The target is an S1 RNA-binding domain-containing protein from Nannocystis.

Target sequence: MSEDTSLSVARADLIGERVLARVTRVEHYGLYLRHEDIAILVLIPDVSLEPIDLRARYRVGDEVEVRIVRYVAEHGLFKGSLVA

Starting binder sequence: MKKLKEEFLKLLKELRVLLIILKRPIGEDELFEFMLAIDKELKKDDGKTAEEIVEEIAKKIGKKFSKSDKKAVKKLIKVMKKLEKLAKKMEKLQ

Predicted starting complex, target first:
């Protein structure tokens, strides 16, 4: 096993997994979340199948379960989804 | 206040639809990059028009938009601006 498990490989193993993440920032267009040392963005169509006011529904510090969809290396962010 | 809330919900619905329809012509990874760039430009709040913002971001990411896609992206930026403006107005009126 590589000693580089703290690198991107250890984080890539989260793809497909559901994790408990904390809301770090709420925008009209999406939710920013954090799980341990990874940052996640969920765009509003992936937060709810219905129209939703994110700033009314979520506050910084809220915990949500999120599925890790994939890594977007250009920005150091994982794409997440709250919709199954 | 009721009228403002109705307009706000309408804009949220438009935002959602625009993000859905732009996935295909932009691409999912590129849409993330695009949204982050738009957010950064809007936070500067330097008076740029939606047209100016679209041109700058398209050039930066090397993306060439069709006429209809460019129109949708401009609308997306305008909707995002209106949402922030309306949210601030609603806070004042409470």
């Amino acid at each position: 096993m590589s000693e580089d498990t703290s690198l991107s490989v250890a984080r890539a193993d989260l793809i497909g997994e559901r994790v408990l993440a904390r809301v770090t920032r709420v925008e009209h267009y999406g939710l920013y979340l954090r799980h341990e040392d990874i940052a996640i963005l969920v765009l509003i169509p992936d937060v709810s199948l219905e129209p939703i006011d994110l700033r009314a529904r979520y506050r910084v510090g809220d915990e949500v379960e999120v599925r890790i969809v994939r890594y977007v290396a250009e920005h150091g962010l994982f794409k997440g989804s709250l919709v199954a | 206040m009721k009228k403002l809330k109705e307009e706000f919900l309408k804009l949220l619905k438009e935002l959602r639809v625009l993000l859905i329809i732009l996935k295909r012509p932009i691409g999912e990874d590129e849409l993330f990059e695009f949204m982050l760039a738009i957010d950064k430009e809007l936070k500067k709040d330097d008076g740029k028009t939606a047209e100016e913002i679209v041109e700058e971001i398209a050039k930066k990411i090397g993306k060439k938009f069709s006429k209809s896609d460019k129109k949708a992206v401009k609308k997306l930026i305008k909707v995002m601006k209106k949402l922030e403006k309306l949210a601030k107005k609603m806070e004042k009126l409470q």

Every structure and outcome here reflects a computer prediction of the interface, and none is a laboratory measurement.

Step 1. Binder Glu84 hydrogen-bonds to target His28 and forms a salt bridge with target Arg55. What happens on changing glutamate 84 to glutamine?

Result: The change is predicted to weaken binding, so Glu84 stays. Gln84 makes no steady contact, probably because a neutral amide cannot replace the charge pairing. Binder Glu28 also loses its salt bridge to target Arg70.

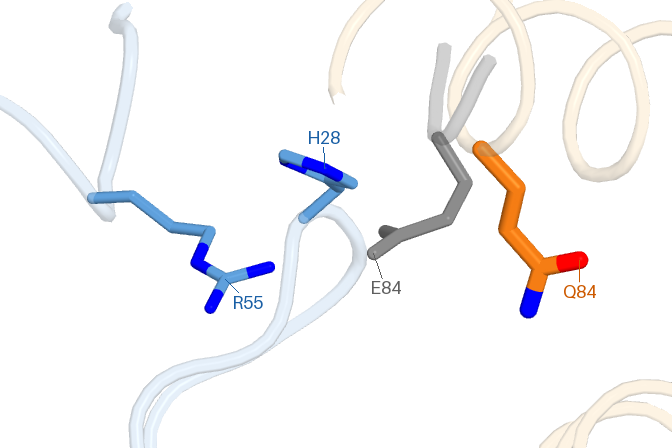
Glutamate 84 to glutamine near target His28 and Arg55, with the old side chain gray, the new one orange and target residues blue. Only one of the repeated predictions is pictured each time, with dashes for its possible hydrogen bonds; the text counts only contacts that most of the models share.

Step 2. In the binder's second helix, Leu36 packs against target Tyr32, His75 and Leu77. How does leucine 36 to valine fare?

Result: Valine is superior by the score and is carried forward. It touches only His75, while binder Arg16 gains a hydrogen bond to the target's Glu50 backbone. A smaller nonpolar side chain may let the helix settle more comfortably.

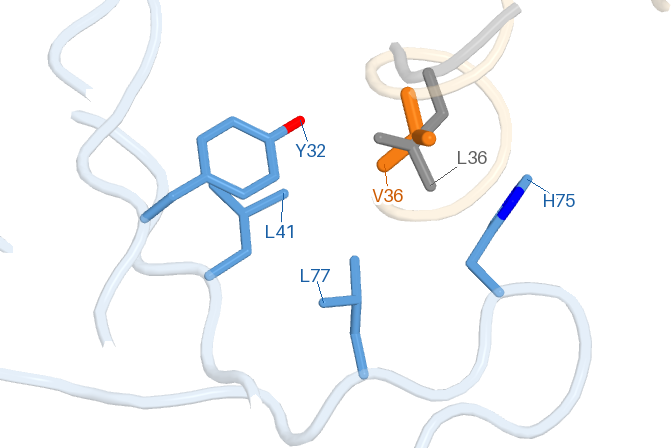
Leucine 36 to valine, with target Tyr32, Leu41, His75 and Leu77.

Step 3. In the best design so far, Leu31 has no steady target contact. What does leucine 31 to methionine do?

Result: Predicted binding weakens, and leucine is retained. Met31 only grazes target Leu43, and binder Lys23 loses its salt bridge to target Asp46. The flexible side chain seems to offer little in return.

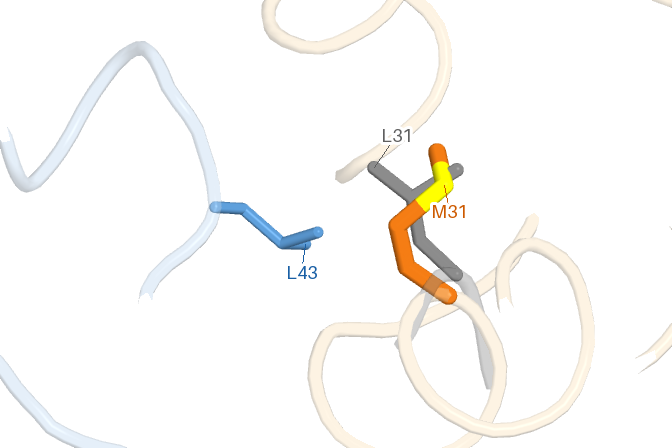
Leucine 31 to methionine, beside target Leu43.

Step 4. Met80, in the binder's fourth helix, rests against target Tyr29. What follows from methionine 80 to phenylalanine?

Result: The design is far inferior by the score and is dropped. Phe80 still meets Tyr29, but binder Leu15 and Glu84 lose their packing and hydrogen bond, respectively, with target His28. The rigid ring may disturb the fit around this loop.

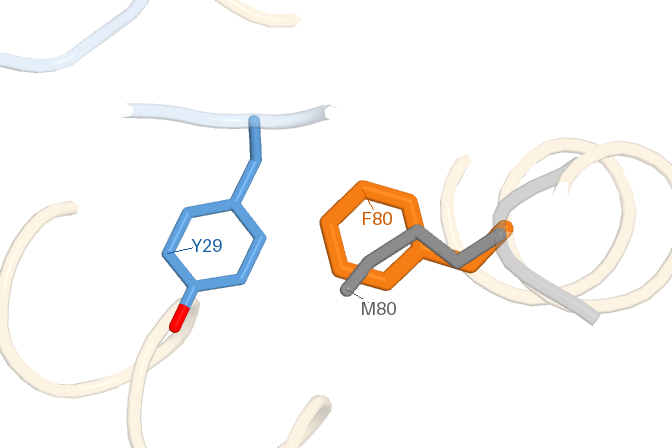
Methionine 80 to phenylalanine, beside target Tyr29.

Step 5. Binder Glu33 lies against target Val72, Glu74 and His75, with a backbone hydrogen bond to His75. What is the effect of glutamate 33 to serine?

Result: Serine is predicted to strengthen binding and joins Val36 in the best design so far. It keeps the backbone bond and adds a hydrogen bond to Glu74. The gain likely comes from replacing repulsion between two carboxylates with a compatible polar pairing.

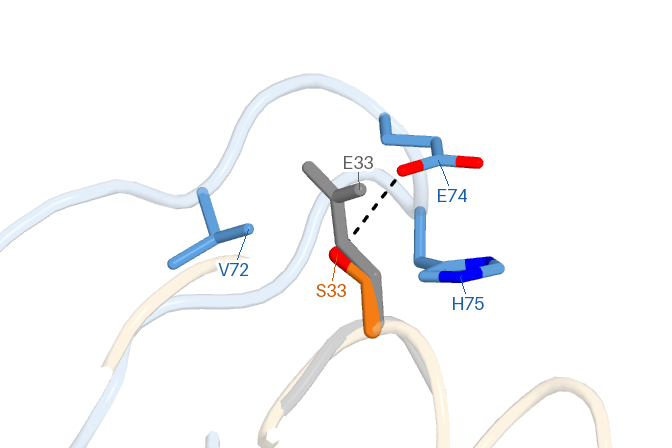
Glutamate 33 to serine, with target Val72, Glu74 and His75.

Step 6. Binder Leu83 packs on target His28. How does leucine 83 to arginine compare?

Result: It is predicted to weaken binding greatly, and Leu83 remains. Arg83 still contacts His28 and hydrogen-bonds to its backbone, but binder Arg16 loses its bond to target Glu50. A long, charged side chain may be costly to accommodate here.

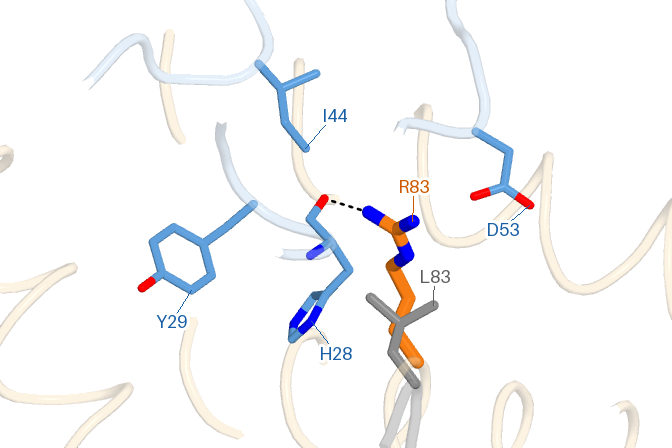
Leucine 83 to arginine, with target His28, Tyr29, Ile44 and Asp53.

Step 7. Binder Ser33 hydrogen-bonds to target Glu74 and His75, Val36 touches His75, and Met80 touches target Tyr29. What comes of combining serine 33 to asparagine, valine 36 to glutamine and methionine 80 to isoleucine?

Result: By the score, the trio is far inferior, and none is kept. Asn33 bonds to His75 but no longer to Glu74, Gln36 hydrogen-bonds to target Tyr32, and Ile80 only brushes target His28 and Tyr29. Binder Phe32 also loses contact with target Leu77. Poorer nonpolar packing may contribute, but this step cannot single out one change.

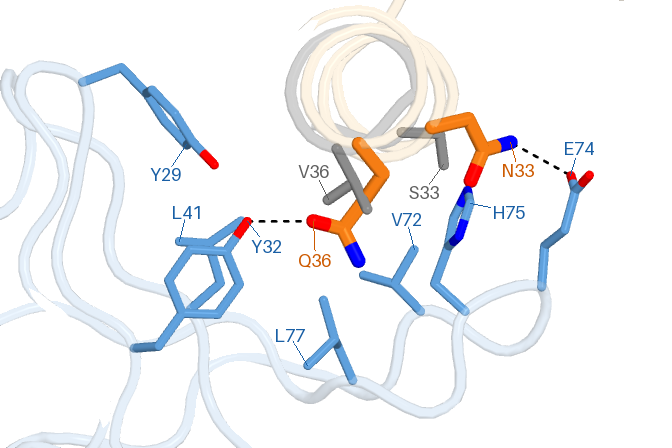
Valine 36 to glutamine and serine 33 to asparagine, with target residues including Tyr32, Glu74, His75 and Leu77.

Step 8. Binder Asp29 forms a salt bridge with target Arg70, while Lys40 and Glu84 now just skim target His75 and His28, respectively. What about aspartate 29 to asparagine, lysine 40 to aspartate and glutamate 84 to asparagine together?

Result: Predicted binding falls sharply, so the set is discarded. Asn29 holds Arg70 by a hydrogen bond alone, Asp40 has no steady contact, and Asn84 still skims His28. Binder Glu28 loses its salt bridge to target Lys79. Weaker pairing with this basic patch is one plausible cause.

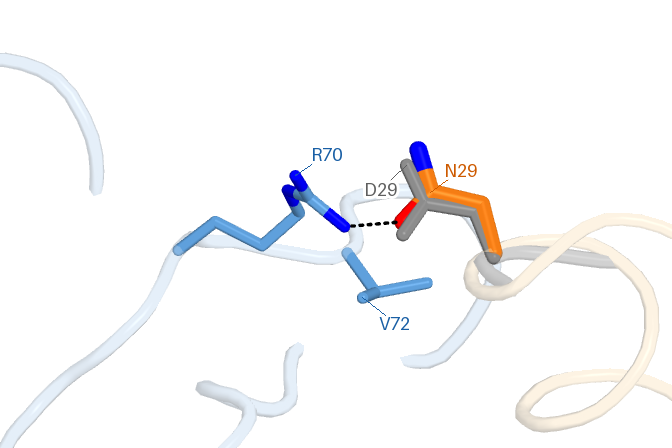
Aspartate 29 to asparagine, with target Arg70 and Val72.

Step 9. Binder Val36 sits against target His75. What does valine 36 to glutamine do on its own?

Result: This one change is predicted to weaken binding greatly, and valine stays. Gln36 packs on target Tyr32 instead, and binder Arg16 loses its hold on target Glu50. With leucine also inferior, the site seems to prefer something short and nonpolar. Glutamine could account for step 7, though that does not clear the other two changes.

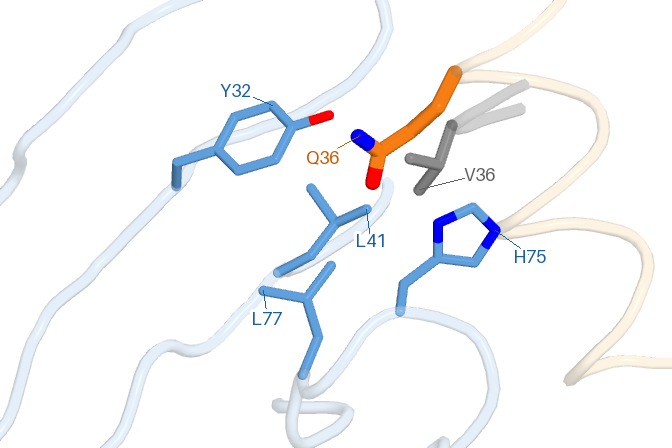
Valine 36 to glutamine, with target Tyr32, Leu41, His75 and Leu77.

Step 10. Binder Arg16 hydrogen-bonds to the backbone of target Ser48, Leu49 and Glu50, Leu19 packs on target Pro45, and Leu83 on target His28. How do arginine 16 to leucine, leucine 19 to valine and leucine 83 to tyrosine fare?

Result: The combination is far inferior by the score and is set aside. Val19 and Tyr83 keep the old partners. Leu16 touches target Pro45 and Pro51 but has no polar group to bond with the loop, a likely cost that this step does not isolate.

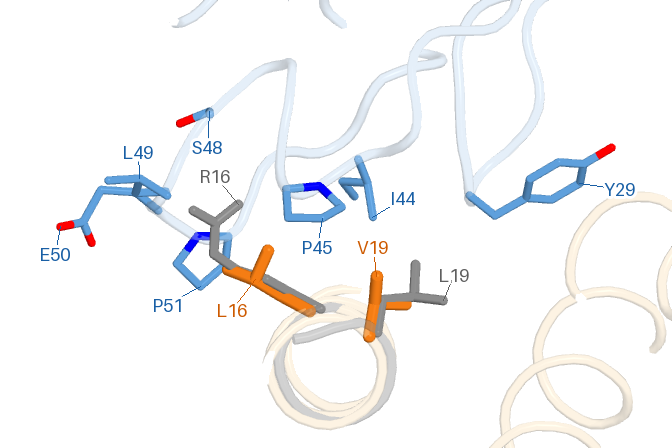
Arginine 16 to leucine and leucine 19 to valine, with target residues including Pro45 and Ser48 through Pro51.

Step 11. Binder Asp29 pairs with target Arg70, Lys40 grazes target His75, and Leu83 meets target His28. What happens with aspartate 29 to alanine, lysine 40 to arginine and leucine 83 to phenylalanine?

Result: Binding is predicted to be much weaker, and all three are rejected. Ala29 scarcely reaches target Arg70 and Val72, while Arg40 and Phe83 keep similar contacts. The missing salt bridge and the bulkier residue at 83 are both possible causes.

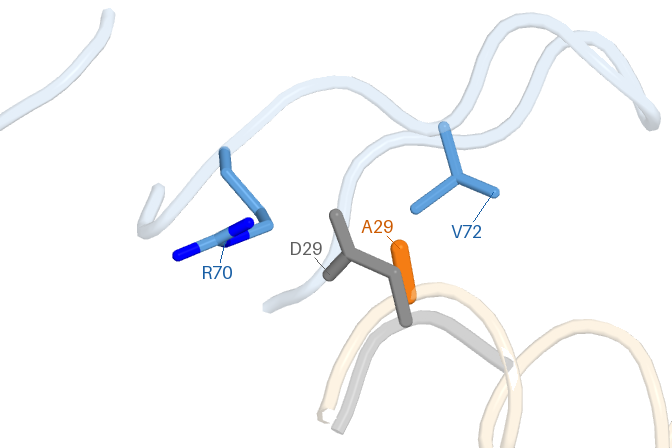
Aspartate 29 to alanine, with target Arg70 and Val72.

Step 12. In the binder's first helix, Leu12 packs against target Asp53. What is the effect of leucine 12 to histidine?

Result: Histidine is inferior by the score, so leucine stays. His12 adds contact with target His28 and a hydrogen bond to the target's Ile52 backbone, but binder Arg16 loses its bond to target Glu50. The polar ring may shift how the helix meets this loop.

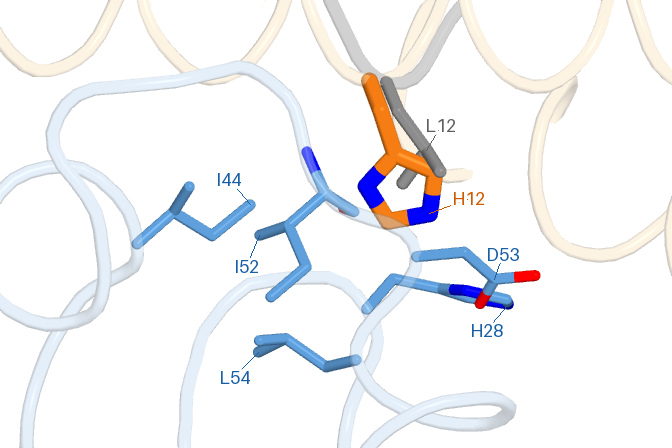
Leucine 12 to histidine, with target His28, Ile44, Ile52, Asp53 and Leu54.

Step 13. Binder Phe32 packs among target Leu41, Leu43, Val72, Leu77 and Lys79, while Leu12 touches target Asp53 and Leu83 target His28. What follows from leucine 12 to asparagine, phenylalanine 32 to leucine and leucine 83 to tyrosine?

Result: A large loss in predicted binding rules out the set. Asn12 trades its packing for a bond to the target's Ile52 backbone, Leu32 misses Leu43, and Tyr83 stays on His28. Leucine may underfill the hydrophobic patch, though the other changes could matter as much.

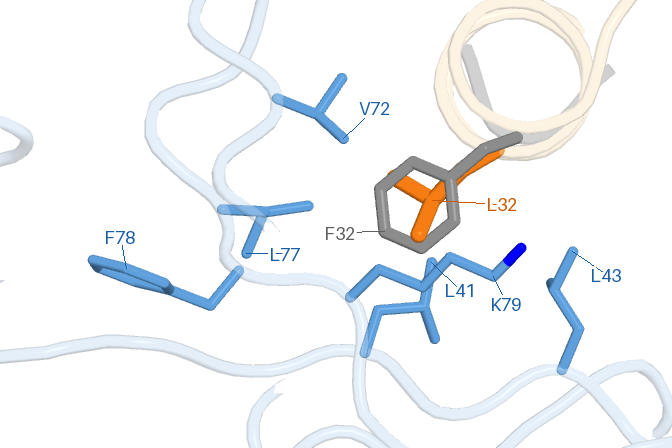
Phenylalanine 32 to leucine, with target residues including Leu41, Leu43, Val72, Leu77 and Lys79.

Step 14. Binder Leu19 rests on target Pro45, Glu84 brushes target His28, and Glu91 has no steady contact. How do leucine 19 to phenylalanine, glutamate 84 to aspartate and glutamate 91 to glutamine compare?

Result: Together they are far inferior by the score and are not kept. Phe19 spreads across target Tyr29, Leu43, Ile44 and Pro45, while binder Ile20 loses Pro45. Contacts at 84 and 91 are unchanged. Crowding by the ring is possible, but unproven.

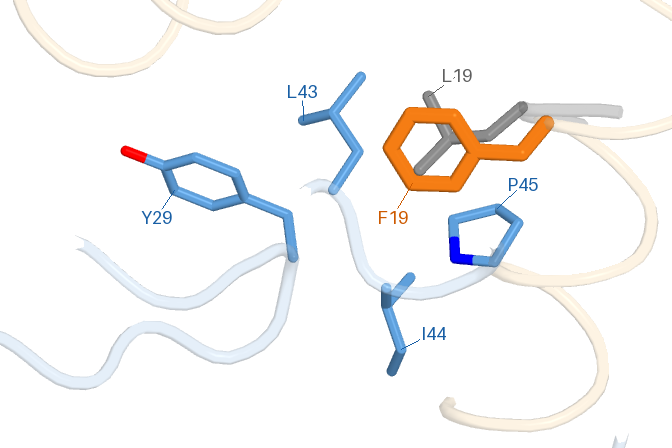
Leucine 19 to phenylalanine, with target Tyr29, Leu43, Ile44 and Pro45.

Step 15. Binder Phe8 packs on target His28 and Asp53. What does phenylalanine 8 to methionine do?

Result: Predicted binding is essentially unchanged, and Phe8 stays. Met8 only grazes both partners, which suggests that close packing here contributes little.

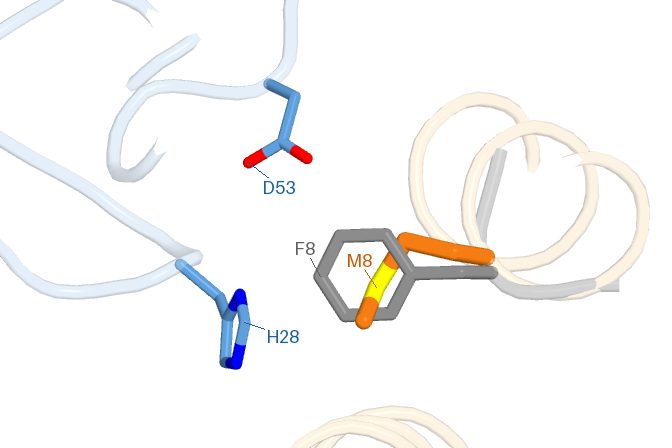
Phenylalanine 8 to methionine, with target His28 and Asp53.

Step 16. Binder Arg16 bonds to the target backbone from Ser48 to Glu50, while Lys23 and Ala37 lightly touch target Asp46 and His75, respectively. What comes of arginine 16 to tyrosine, lysine 23 to glutamine and alanine 37 to threonine?

Result: The set is predicted to strengthen binding and is adopted. Tyr16 keeps all three backbone bonds and packs on target Ile44, Pro45, Glu50 and Pro51. Thr37 hydrogen-bonds to His75, Gln23 has no steady contact, and binder Leu12 gains contact with target Ile52. The ring's packing and the new hydrogen bond may both help, but neither is tested alone.

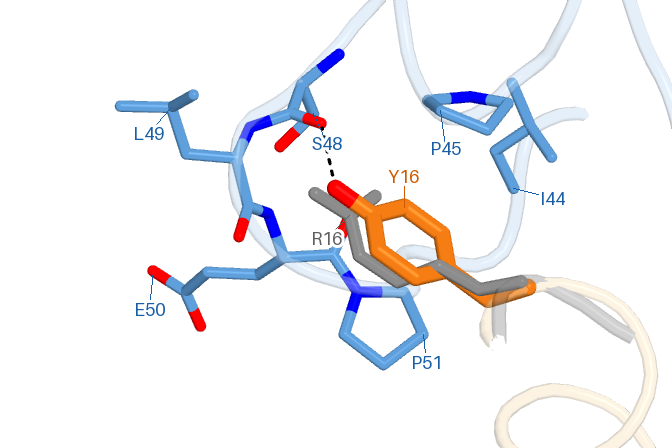
Arginine 16 to tyrosine, with target Ile44, Pro45 and Ser48 through Pro51.

The best design overall carries Tyr16, Gln23, Ser33, Val36 and Thr37. It is far superior to the start by the score, and its interface is predicted with confidence.

Final binder sequence: MKKLKEEFLKLLKELYVLLIILQRPIGEDELFSFMVTIDKELKKDDGKTAEEIVEEIAKKIGKKFSKSDKKAVKKLIKVMKKLEKLAKKMEKLQ

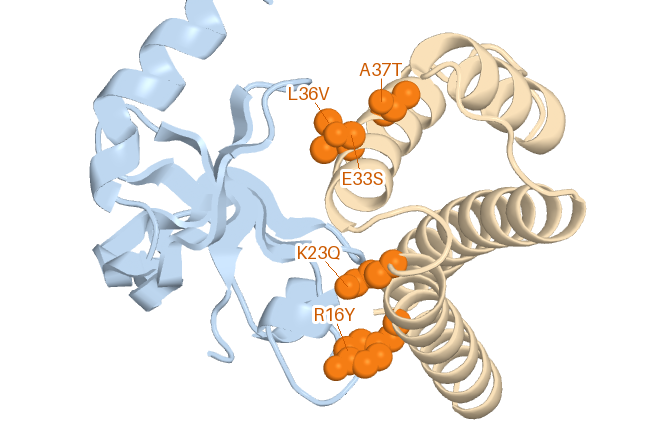
The final complex, with the target pale blue, the binder pale orange and side chains that differ from the start as orange spheres.

The predictions favor a binder whose position 16 can hydrogen-bond to the target's Ser48 to Glu50 backbone, as tyrosine does while also packing on nearby prolines. Near target Glu74 and His75, they favor a small, neutral hydrogen-bonding residue at binder 33 and a short nonpolar one at 36, with threonine a possible help at 37.

The best design also retains binder Phe32 on the target's hydrophobic strands, Leu19 on target Pro45, and Met80 and Leu83 against target Tyr29 and His28. Acidic residues at binder 28, 29 and 84 meet target Arg70, Lys79 and Arg55. Support for the choices at 19, 29 and 32 comes only from combined changes, and binder Glu28 is untested.

The predictions argue against a negative charge at binder 33, longer side chains at 36, histidine at 12, methionine at 31, phenylalanine at 80, arginine at 83 and glutamine at 84. They also warn against chasing extra contacts, since several changes add one locally while loosening the fit elsewhere.